# A nanobody against PTS lactose/cellobiose transporter subunit IIA

## The starting design

The starting design was a nanobody lying across the helices of its target, PTS lactose/cellobiose transporter subunit IIA. All structures and changes in binding were computed, not measured.

Target sequence: MKGLENILMELVCYAGNAKSMALQAVMKAENKDMEAAKEKLQDAKGELHKAHTIQTDLMTKEIQGEPIEKSILLIHAQDHFMAANTVIELAERFLRLYENFKR

Starting nanobody: QLQLQESGPGLVKPSETLSLTCTVSGGSVSKRGNFLGWIRQPPGKGLEWIGDIDHTRSTHYNPSLENRVTISVDTSKNQFSLKLSSVTAADTAVYYCARTRFPVYSHEPEEVRGQGTLVTVSS

Folding the sequences together gives this model.
Amino acid sequence: MKGLENILMELVCYAGNAKSMALQAVMKAENKDMEAAKEKLQDAKGELHKAHTIQTDLMTKEIQGEPIEKSILLIHAQDHFMAANTVIELAERFLRLYENFKR
Amino acid sequence: QLQLQESGPGLVKPSETLSLTCTVSGGSVSKRGNFLGWIRQPPGKGLEWIGDIDHTRSTHYNPSLENRVTISVDTSKNQFSLKLSSVTAADTAVYYCARTRFPVYSHEPEEVRGQGTLVTVSS
Repeated sequence: MKGLENILMELVCYAGNAKSMALQAVMKAENKDMEAAKEKLQDAKGELHKAHTIQTDLMTKEIQGEPIEKSILLIHAQDHFMAANTVIELAERFLRLYENFKR
Repeated sequence: QLQLQESGPGLVKPSETLSLTCTVSGGSVSKRGNFLGWIRQPPGKGLEWIGDIDHTRSTHYNPSLENRVTISVDTSKNQFSLKLSSVTAADTAVYYCARTRFPVYSHEPEEVRGQGTLVTVSS
């Protein structure tokens, strides 16, 4: 069983990957490669899924009475998770705009 | 229409390995964007995610279980499997296989889940 610090570092890594991939998807759309953009955004959502699964597991355990140490690392992980989620939502909108503009 | 069906022994002895197979019909286990996974529900408790595997064979496991879990894919039989080693009574649960996708323009994942199979760990 992994310690909480390692679990949170994995969450941060998955969220960072998701954010990076979402930004790359927008860049591919800017370069008129919509198929690659969509594939990259789908990859980004897959990485966010990995972060979300960790987050959901931690929250479920806390609700069930297992204490979770509140730390700067925990806060840092939440910031990365929320940033990645927000960037993916916006990237989806940018891809939809580029797709509609091309007709 | 994608369908998933769990199979495997319903009774496993303590310390042995729980082994389940999920047979997929109406779609391919190799499709890009598919996350093929396992979840379980112990008696009287909520659902617990075990892990999944993607089309590149990259695996992602519940940190609480990862040292005991192996998920693998058999493309020739269009199946994927779960092995959970060193089981105890705490591993008694209904086990479900599932396929999850994340559509580009949707906030909701697409999940297809099997009917579930009870696995009891007992002497």

Numbering is sequential along each chain and follows no antibody scheme.

The nanobody's F35 (CDR1), D52 (CDR2) and F102 (CDR3) gathered around target H49. CDR3 also hydrogen-bonded through its backbone to target K45, while R32 in CDR1 formed a salt bridge with target D43. The framework extended the interface, with W49 against target T53, N62 hydrogen-bonded to target D57 and E66 paired with target K2.

## R32H and F102E

It would seem that R32H with F102E left predicted affinity far lower. The candidate had no reliable pose and was dropped. Histidine probably could not maintain the salt bridge to target D43, and glutamate put a charge where a phenyl ring had covered target K45, G46 and H49. Either mutation could have been responsible.

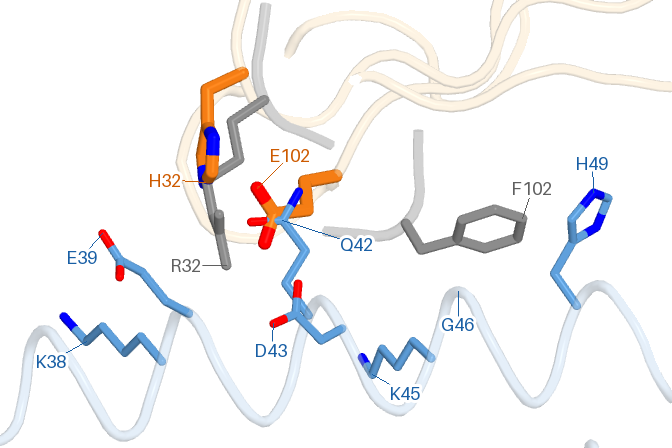
R32H and F102E laid onto the earlier pose, with old side chains gray, new ones orange and target residues, including D43 and H49, blue. Here and below, any dashes link polar atoms that lie close in one sampled model; the text counts only contacts that most of the models share.

## D52I

D52I was expected to weaken the complex greatly. The CDR2 aspartate had hydrogen-bonded to target H49, which isoleucine's hydrocarbon side chain cannot do. Losing that polar partner may explain why the nanobody could no longer be placed with confidence. The starting design stayed ahead.

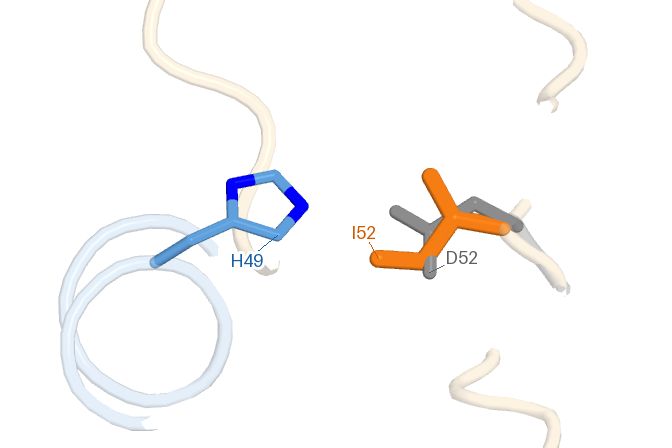
D52I overlaid on the earlier pose beside target H49.

## F102H

For F102H, the computed call was far worse. No dependable binding mode emerged, and the mutation was discarded. Histidine is aromatic, but smaller and more polar than phenylalanine, so it was probably a poorer cover for target G46 and its neighbours K45 and H49.

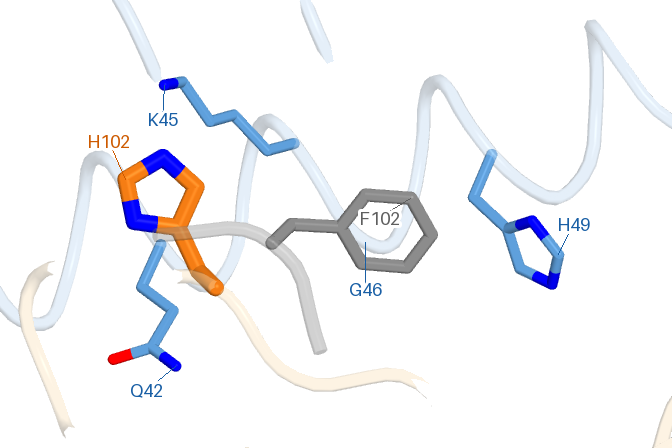
F102H laid onto the earlier pose near target K45, G46 and H49.

## F102Y and Y105D

Together, F102Y and Y105D appeared to leave predicted affinity higher, giving a new best design so far. Y102 kept a ring against target K45 and H49, adding a hydrogen bond to H49 and a backbone hydrogen bond to target Q42. Further along CDR3, D105 gave up tyrosine's packing on target E92, L95 and R96 and its bond to E99, while H107 gained a hydrogen bond to target N85. The added hydroxyl is a plausible source of the gain, though neither mutation was tested alone.

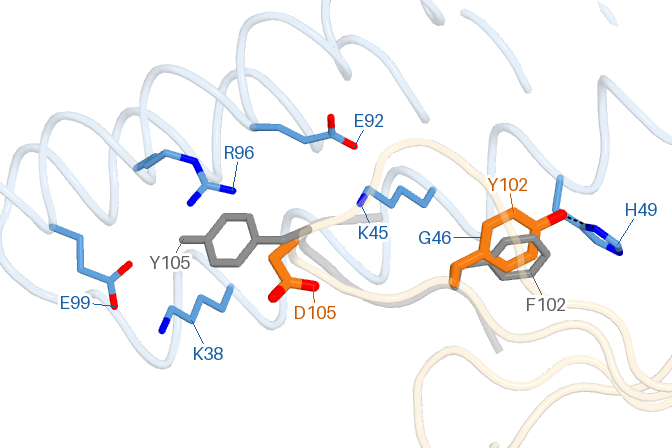
F102Y and Y105D with target K45, H49, R96 and E99.

## Y102H and H107T

Y102H with H107T was expected to make the complex much weaker, and neither was kept. H102 still lay against target K45 and H49 and hydrogen-bonded to the latter. The short T107, however, lost histidine's hydrogen bonds to target N85 and E92 and its contact with E89. Both that loss and the smaller ring at binder position 102 may have mattered.

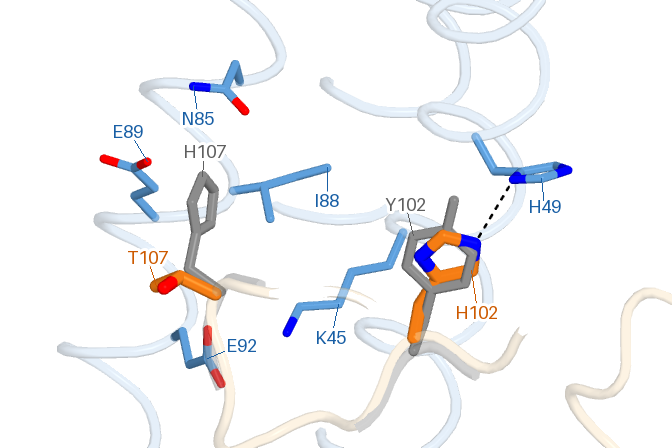
Y102H and H107T with target H49, N85, E89 and E92.

## D52Q and D105W

The prediction for D52Q with D105W: far worse. The candidate lacked a credible pose and was set aside. Glutamine lengthened and neutralised a partner of target H49, while tryptophan added bulk where aspartate had only grazed the target. The result for D52I casts suspicion on D52Q without clearing D105W.

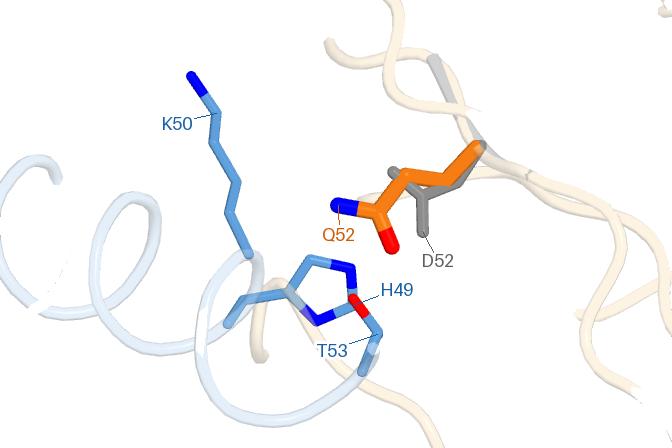
D52Q overlaid on the earlier pose near target H49, K50 and T53.

## G33L

G33L seemed to leave modelled affinity far lower. The CDR1 glycine had only brushed target Q42, yet with leucine no trustworthy pose remained. The loop may need the space or backbone freedom that glycine allows, so G33's slight contact probably understated its role. Glycine stayed.

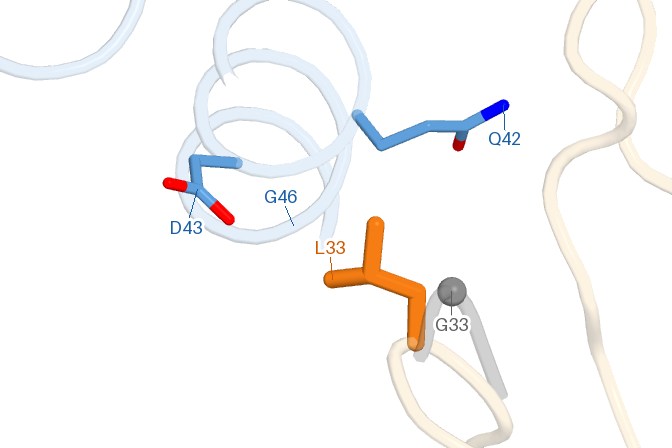
G33L beside target Q42, D43 and G46.

## R32G

R32G was predicted to weaken the complex severely. Arginine had rested on target E39 and Q42 and paired its charge with D43. Glycine offers neither reach nor charge and may also loosen CDR1. The variant had no convincing placement and was dropped.

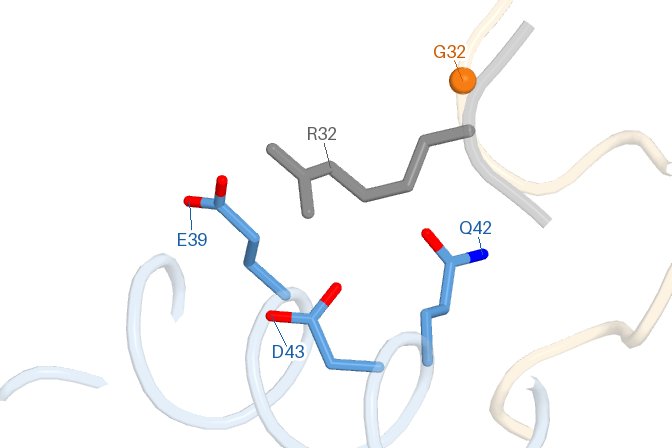
R32G with target E39, Q42 and D43.

## S106R

The computed verdict on S106R was far worse, so serine remained. Its backbone hydrogen bond to target K45 disappeared, and arginine only skimmed target K45, E92 and R96. Backbone bonds from binder Y102 to target Q42 and from binder V104 to target K45 went too. A long, positive side chain near lysine and arginine may have displaced much of CDR3.

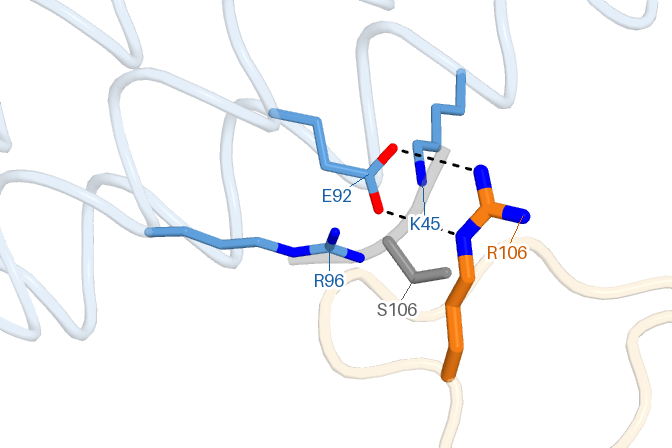
S106R near target K45, E92 and R96, with the old binder laid onto the new pose.

## R32K and F35L

It would seem that R32K with F35L lowered predicted affinity sharply. The pose became uncertain, and both were discarded. Lysine keeps the charge that suited target D43 but lacks arginine's broad hydrogen-bonding head. Leucine stays hydrophobic but lacks the flat ring that had lain over target G46 and H49. Their effects could not be separated.

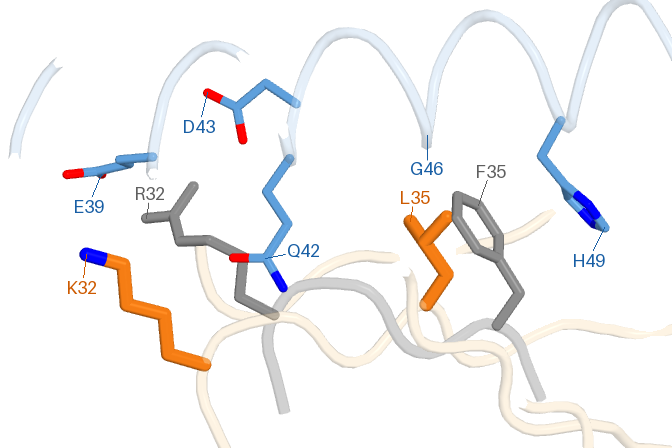
R32K and F35L with target E39, D43, G46 and H49.

## R101H

R101H was expected to strengthen the complex and was carried forward. This CDR3 arginine had made no consistent contact, and histidine only just reached target Q42. The gains appeared at binder R32, which added a salt bridge to target E39 and a backbone hydrogen bond to Q42. The effect was probably indirect, with a smaller, less charged side chain letting CDR1 settle closer.

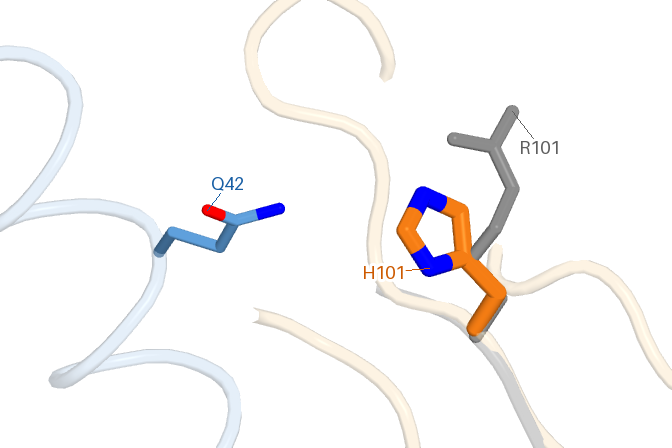
R101H beside target Q42.

## H60W and H107Y

For H60W with H107Y, the predicted call was worse, and both histidines stayed. H60 in CDR2 had nestled against target Y14, K50 and I54, hydrogen-bonding to T53 and the backbone of K50. The candidate sat differently, with W60 on target K45, G46 and H49, and binder residue 107 moved from target E92 to I75, Q78 and D79. One or both larger rings may not have fitted the earlier arrangement.

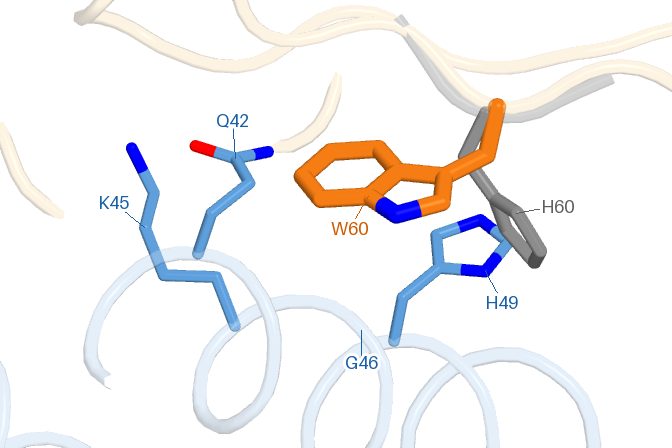
H60W near target K45, G46 and H49, with the old binder superimposed on the new pose.

## D52Y and P103L

D52Y with P103L appeared to leave computed affinity much lower, and the pair was dropped. Y52 spread over target H49, K50 and T53 but lost aspartate's hydrogen bond to H49. Binder H60 also lost its hydrogen bonds and its contact with target Y14. Since L103 preserved the backbone bond to target K45, crowding by tyrosine is the likelier explanation, though it was not isolated.

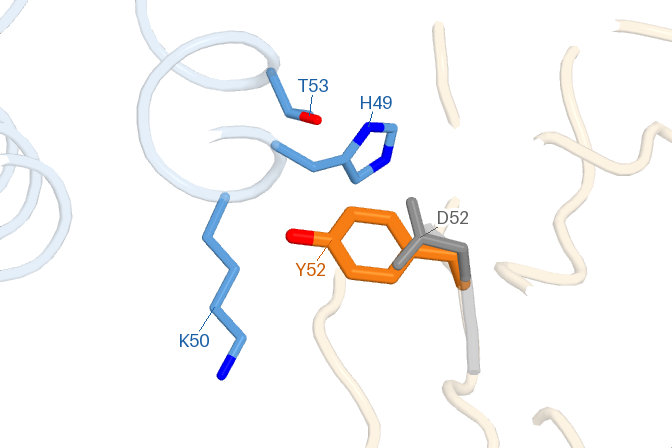
D52Y with target H49, K50 and T53.

## P103D and D105Y

P103D with D105Y was predicted to strengthen the complex, and this candidate became the best design so far. Restoring tyrosine replaced a glancing contact with packing against target K38, L95, R96 and E99, plus a hydrogen bond to E99. D103 kept the backbone bond to target K45, and its negative charge may suit that lysine. Either mutation, or both, could have supplied the gain.

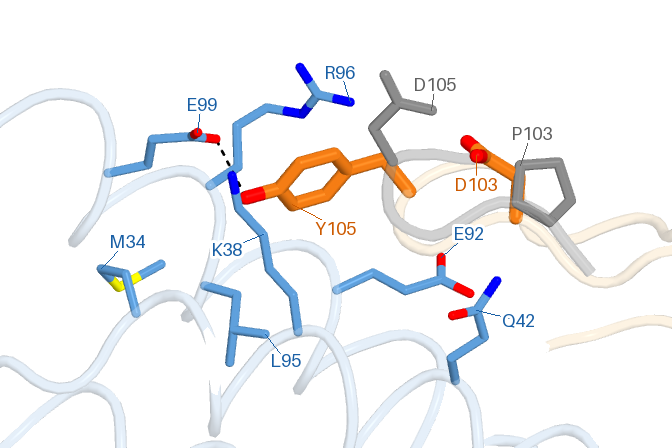
P103D and D105Y with target K38, L95, R96 and E99.

## Y102F and V104L

The modelled outcome for Y102F with V104L: far worse. F102 still covered target K45 and H49 but, lacking the hydroxyl, lost its hydrogen bond to H49. L104 additionally reached target L41, while binder R32 lost its salt bridge to target E39 and its backbone bond to Q42. Extra packing apparently did not repay the polar losses, and neither mutation was kept.

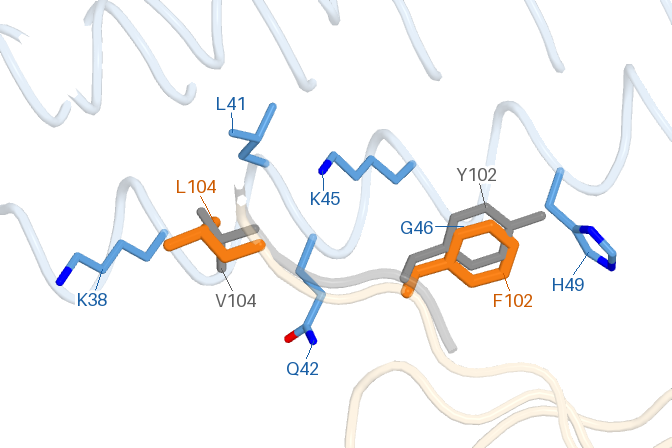
Y102F and V104L with target K38, L41, K45 and H49.

## Y102H and V104N

It would seem that Y102H with V104N left predicted affinity far lower, so the best design so far stood. Both residues kept their predecessors' contacts, which therefore do not explain the result. Elsewhere, binder R32 lost its salt bridge to target E39, and binder H60 its bond to the backbone of target K50. The more polar replacements may have subtly shifted the fit.

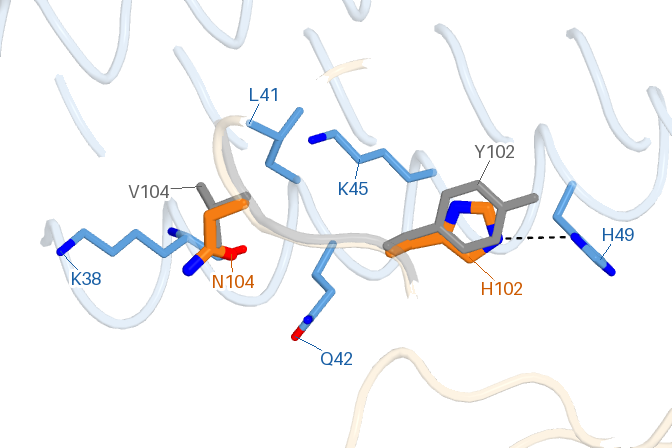
Y102H and V104N with target K38, Q42, K45 and H49.

## The final design: R101H, F102Y and P103D

The best design overall came from the P103D and D105Y candidate. It differed from the start by R101H, F102Y and P103D, since position 105 had returned to tyrosine. It was predicted to bind far better than the starting design, with a confidently modelled interface.

Final nanobody: QLQLQESGPGLVKPSETLSLTCTVSGGSVSKRGNFLGWIRQPPGKGLEWIGDIDHTRSTHYNPSLENRVTISVDTSKNQFSLKLSSVTAADTAVYYCARTHYDVYSHEPEEVRGQGTLVTVSS

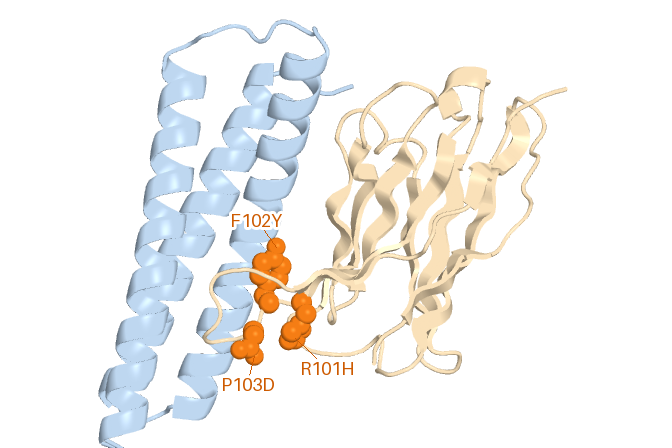
The final complex, with the target pale blue, the binder pale orange and the side chains changed by R101H, F102Y and P103D as orange spheres.

## What this target wants from a binder

The predictions favor a binder that surrounds target H49 with a phenyl ring at position 35, aspartate at 52 and tyrosine at 102, combining flat packing with hydrogen bonds. They favor arginine at binder position 32 to span the target's acidic E39 and D43, with glycine beside it and histidine rather than arginine at 101.

In the favored pose, CDR3 presents its backbone to target K45 through D103, V104 and S106. Binder Y105 lays a ring across target L95 and R96, while binder H107 hydrogen-bonds to target N85 and E92. Binder H60 and the framework hold the region around target T53 and D57.

The clearest things to avoid, from single mutations in the binder, are glycine at 32, leucine at 33, isoleucine at 52, histidine at 102 and arginine at 106. Larger rings at 60 and 107 and replacements for F35 or V104 were also disfavored, though only in paired mutations. Across the series, the predictions favored preserving the polar network around target Q42, K45 and H49 over adding bulk for more contact.